# Mutations in a minibinder against a DUF2267 domain protein

The target is a DUF2267 domain-containing protein from Natrialbaceae.

Target sequence: MERAAIVETVSDRTDADEDGATDATRAVLETLGERLSTDQAEDLAAELPADLSEHLTEGESGEQFSEEEFISRVDQRMETLDVTGERAATAVMAALLESVDEAERSAVVDQFQQYGFEALLGDTDADVGTSERSPRER

Starting binder sequence: NFFMNYEEMREEVEKLIDISYDLSQSLFELKKSAIRKGASEEIREKIEESIKMLMSVYSKLFELYLELSQ

Predicted structure:
């Protein structure tokens, strides 16, 4: 899996230039690494290029927070002001899930569904659990 | 109310989560303003440090909220 292919996909989905897409990818991976368990972050990191996977495993893991806070953290971490946190998060998640094998994709999707992260996965007919949702998102 | 039950405590924690989120949004507006004005790296780093501390506070409050929701 190539760094350039992920960044190009993010650029296409956000209409950002390469620098903005790289910034968005970093911001989302840092936030994703915090939300995933250590094991899940390491499993996902194994399928990414080393410079991208570093963002995913660099910080704390297993933190509890809502989808709204996830998007807020992405927004607050980006240096570019041309892409919203929601667009960045949605675009990077789509690029990652397209790039990983089916087993890892299913694991991430299952975790996001458990978290109640409906917007970042797009619309689905499946019921989304609310056990880990913020009171603001209910 | 000093003798709150768990449901009442959960409602208060919910409010604290909202306050933490709103404060971080205000700090982010300050960060954006600092970037536009060309503020020094030291100033921007202090704002970012405050944002990171609030992220941690939010996560701890959310964890407490979930424990009170058993």

All structures and outcomes here are computed rather than measured, with each mutant judged by how a structure prediction model scores its interface.

## Contacts along the two binder helices

The first mutant combines E14Q and K31R and is far inferior by the score to the starting design, which serves as the initial reference. In the reference, binder E14 only grazes target R138, while K31 hydrogen-bonds to the backbone of target Q76. The mutant cannot be placed reliably on the target. The bulkier arginine may disturb that backbone bond, but its effect cannot be separated from that of E14Q.

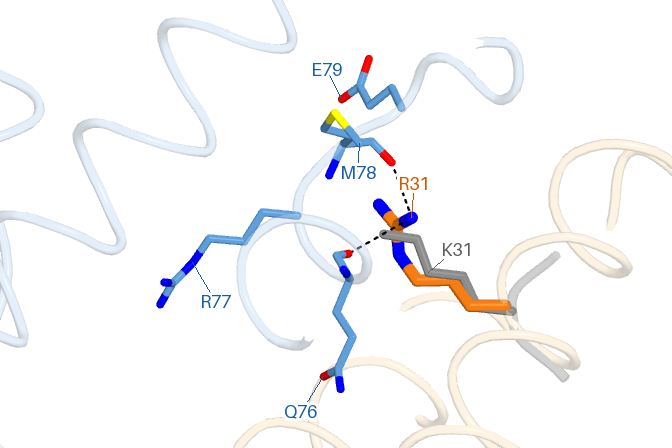
K31R beside target Q76, R77, M78 and E79, with the old side chain in gray, the new one in orange and target residues in blue. These views use one predicted model apiece and draw its polar contacts as dashes; a bond that most other predictions lack is treated as absent in the text.

Y58R with S59N, on helix 2, is also far inferior. Binder Y58 lies against target F65 and E69 and hydrogen-bonds to S66, and binder S59 bonds to target E63 and R73. With both replaced, no dependable binding mode emerges, perhaps because a flat ring and a short hydroxyl side chain fit this patch more closely than their replacements.

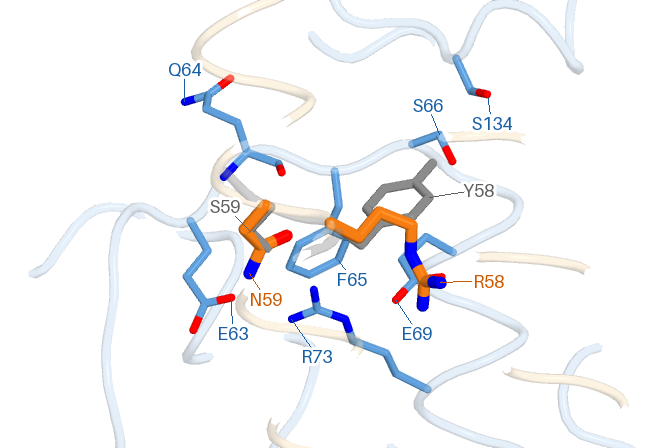
Y58R and S59N, overlaid on the reference pose, near target E63, F65, S66, E69 and R73.

Pairing R36W with Y65F gives another mutant that is far inferior by the score. Binder R36 and Y65 make only glancing contact with target L81 and P135, respectively, yet the mutant's position on the target is uncertain. Such slight contacts do not explain the loss.

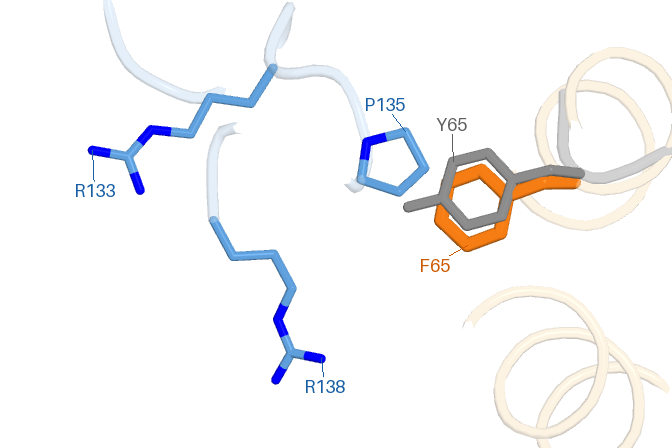
Y65F near target R133, P135 and R138.

F28N, alone on helix 1, is far superior by the score and becomes the reference. The phenylalanine rested on target D75 and Q76, whereas the asparagine keeps the Q76 contact and hydrogen-bonds to D75. Binder K32 gains a salt bridge to target D75, and binder R36 settles against target L81. The bond from binder S24 to target Q76 and the contact of binder F62 with target S66 are lost. A small amide probably suits this polar site because it gives the carboxylate a partner and leaves room for the lysine.

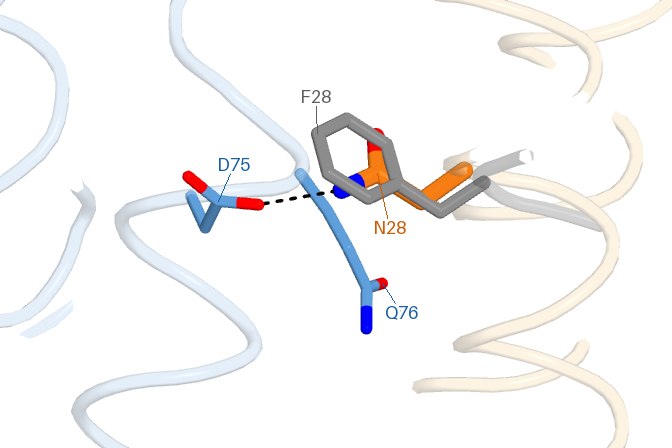
F28N beside target D75 and Q76.

## The target surface from Q64 to E79

Against this new reference, M55I with Y58V is far inferior. Binder M55 spreads across target R73, Q76 and R77, its backbone bonding to R73, while binder Y58 covers target F65 and E69. The prediction yields no trustworthy complex for the mutant. Both replacements are shorter and β-branched, which could reduce reach and helix stability, though neither is tested alone.

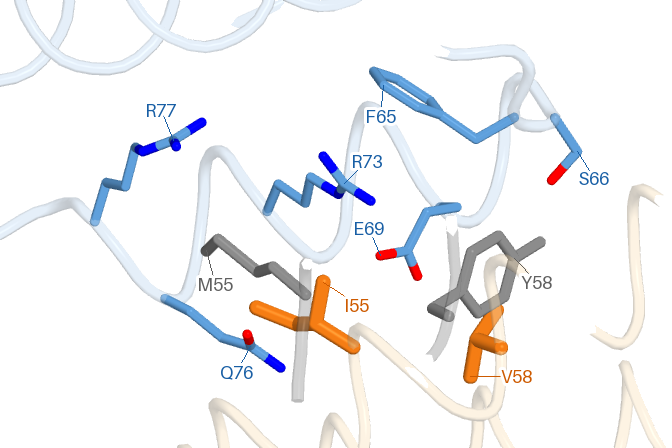
M55I and Y58V with target F65, S66, E69, R73, Q76 and R77.

By the score, Y21L is likewise far inferior. The tyrosine contacts target E68 and S72 and hydrogen-bonds to E68, but leucine retains only the packing against E68. Binder Q25 also loses its bond to target S72, and binder S59 its packing against target E63, although binder N28 gains a bond to the target D75 backbone. The site appears to need the reach and polar tip of tyrosine.

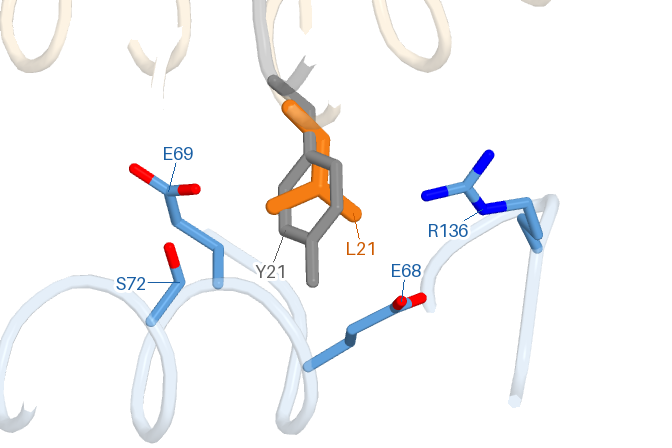
Y21L near target E68, E69, S72 and R136.

E48K together with F62Y is superior by the score, and both mutations are carried forward. Binder E48 had no stable partner on the target, whereas K48 forms a salt bridge with target E79. Binder Y62 lies against target Q64 and F65 as the phenylalanine did. On helix 1, K31 adds a bond to the target D75 backbone and packing against Q76, and binder I35 meets target E79. The new charge pair is a plausible cause, but the gain belongs to the two mutations jointly.

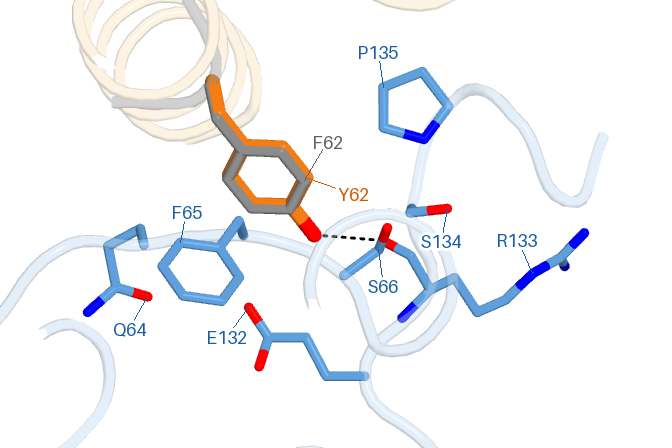
F62Y with target Q64, F65, S66 and the segment E132 to P135.

M55E proves inferior to the updated reference. The glutamate keeps both interactions with target R73 and forms a salt bridge to R77, but it gives up packing against Q76 and R77 and sits near the like charge of target E34. Lost packing and repulsion probably outweigh the new ion pair.

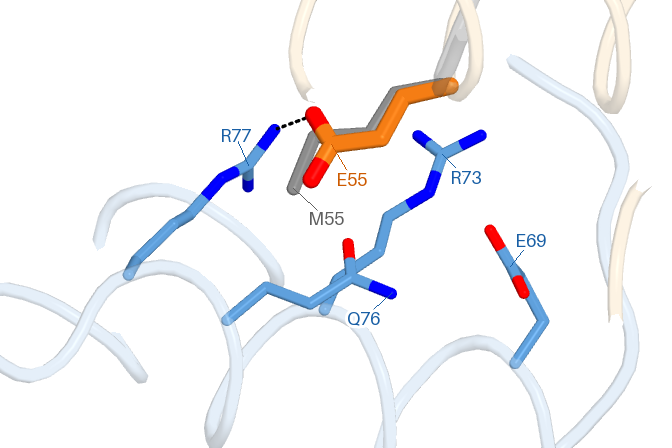
M55E among target E69, R73, Q76 and R77.

Combining K31D with Y62V leaves the design far inferior by the score. In the reference, binder K31 bonds to the backbones of target D75, Q76 and M78, where a target helix ends, and binder Y62 covers target Q64 and F65. The mutant has no reliably modelled placement. Aspartate cannot donate hydrogen bonds to backbone carbonyls and valine lacks the ring's surface, so either could contribute.

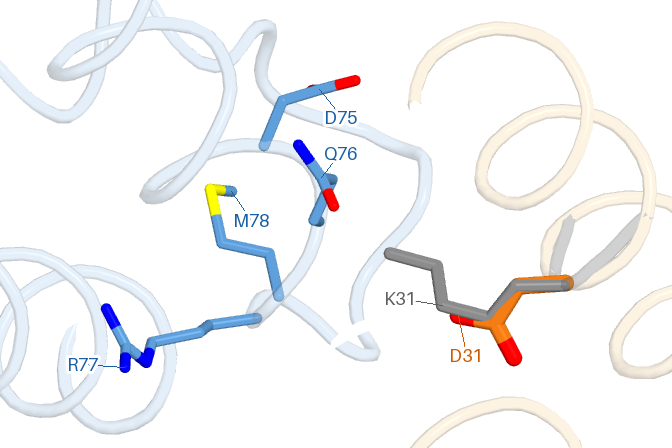
K31D, overlaid on the reference pose, beside target D75, Q76, R77 and M78.

## The interface rim and the patches around Q64, E68 and D75

E14D is comparable to the reference by the score and is not retained. Binder E14 has no persistent target contact in this reference, while D14 forms a salt bridge with target R138. That arginine ends the target chain, where an ion pair may be too exposed or mobile to matter.

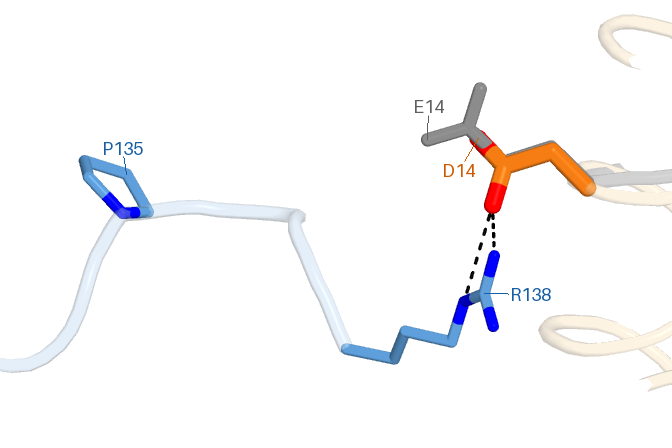
E14D near target P135 and R138.

The single mutant Y62E is inferior by the score. Where the ring lay against target Q64 and F65, glutamate only brushes Q64. Binder Y58 also loses its contacts with target F65 and S66, and binder S59 its packing against target E63. An aromatic residue at position 62 thus seems to help seat this whole stretch of helix 2.

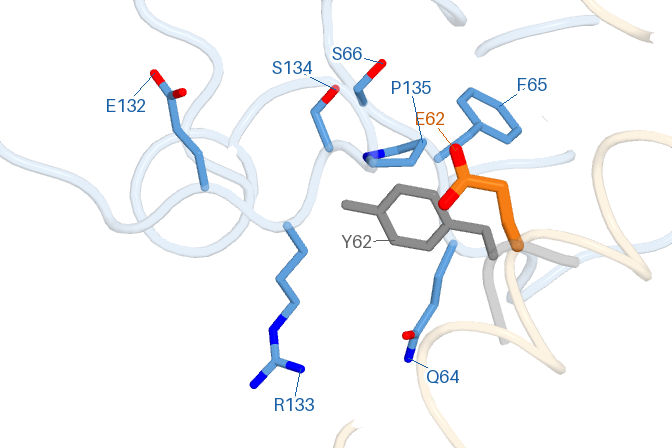
Y62E with target Q64, F65, S66 and the segment E132 to P135.

N28I with L66Y is inferior by a wide margin. Binder I28 touches target D75 and Q76 but cannot make the asparagine's hydrogen bond, and the salt bridge from binder K32 to D75 disappears. Binder Y66 scarcely meets target Q64, against which the leucine rested. A new bond from binder S24 to target S72 evidently does not compensate. The lost polar contacts are a likely cause, although L66Y may share responsibility.

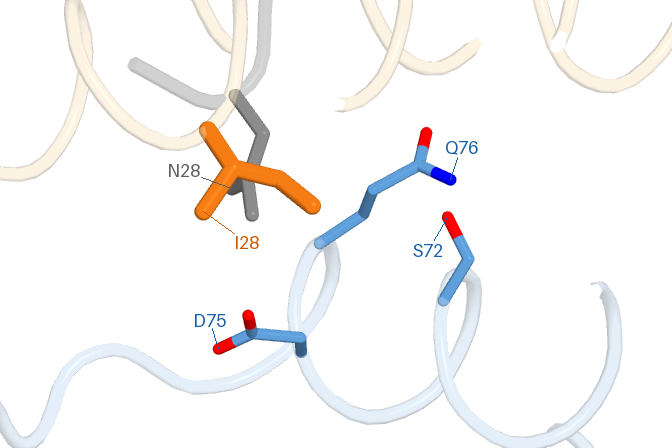
N28I beside target S72, D75 and Q76.

With Y21R, the design is inferior to the reference. Arginine stays against target E68 and forms salt bridges with E68 and E69, yet the packing against target S72 is lost, as is the bond from binder Q25 to that serine. Leucine lost the same two contacts, which suggests that tyrosine supports the fit around S72 and that complementary charge only partly replaces it.

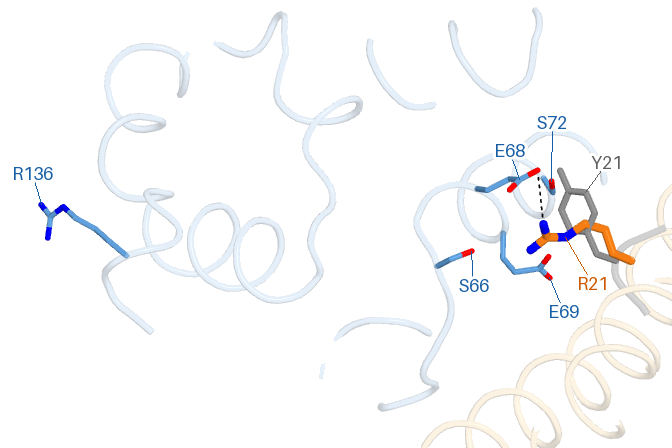
Y21R near target S66, E68, E69, S72 and R136.

R36K leaves the score essentially unchanged, and the reference keeps its arginine. Both side chains lie against target L81, presumably through their similar aliphatic stems.

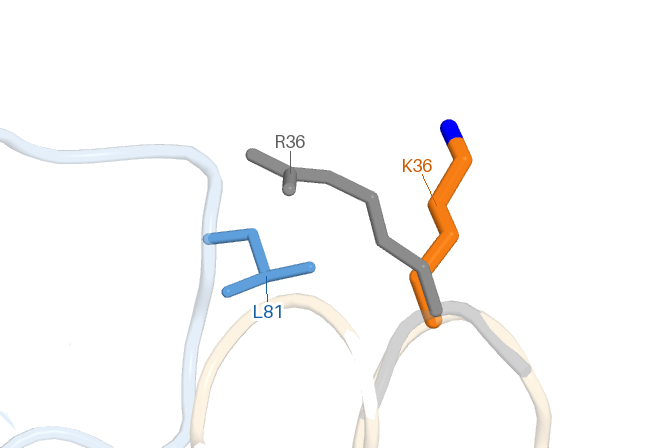
R36K beside target L81.

N28F, which restores the starting residue, is far inferior by the score. The ring contacts target D75 and Q76 without a hydrogen bond. Binder K32 loses its salt bridge to D75, and binder K31 loses both its bond to the D75 backbone and its packing against Q76. This mirrors F28N and supports the inference that asparagine helps the two lysines engage.

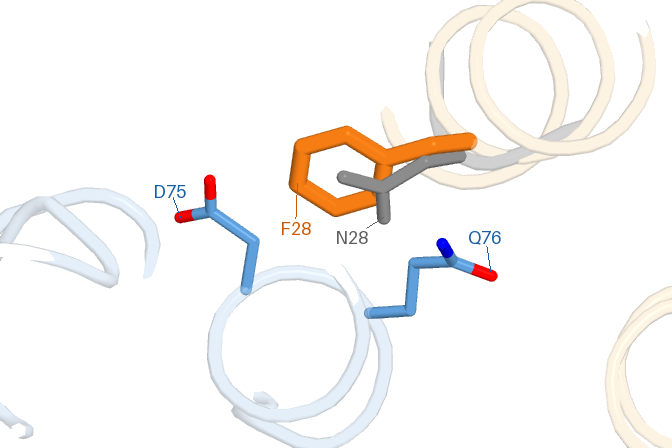
N28F beside target D75 and Q76.

Y65N is on a par with the reference and is not adopted. Neither tyrosine nor asparagine holds a lasting contact with the target, consistent with a position outside the working interface.

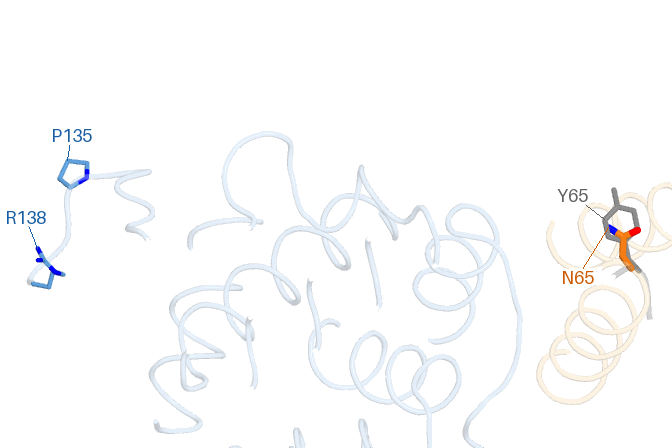
Y65N near target P135 and R138.

## The complete interface

The best design carries F28N, E48K and F62Y. It is far superior to the start by the score, and its interface is predicted with confidence.

Final binder sequence: NFFMNYEEMREEVEKLIDISYDLSQSLNELKKSAIRKGASEEIREKIKESIKMLMSVYSKLYELYLELSQ

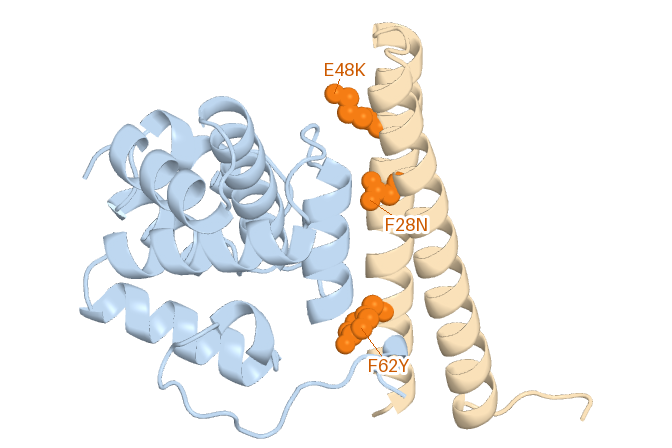
The final complex, with the target in pale blue, the binder in pale orange and side chains that differ from the start as orange spheres.

The predictions favor a binder that meets target D75 to E79 with hydrogen-bond donors and positive charge. The clearest preference is for asparagine at binder position 28, accompanied by K31 on the target backbone and K32 paired with target D75. Binder K48 opposite target E79 fits this pattern, although it is tested only alongside F62Y.

Elsewhere, the predictions favor broad packing surfaces: tyrosine at binder position 21 against target E68 and S72, methionine at 55 across target R73, Q76 and R77, and an aromatic ring at 62 on target Q64 and F65. Binder Y58 and S59 add hydrogen bonds to the same target loop, though the evidence for them, as for K31, comes only from double mutants.

Predicted binding suffers with a bulky hydrophobic residue at 28, with leucine at 21, and with the charged replacements tried at 21, 55 and 62, even where these form new salt bridges. Rim positions 14, 36 and 65 tolerate the single mutations tried but offer no predicted gain.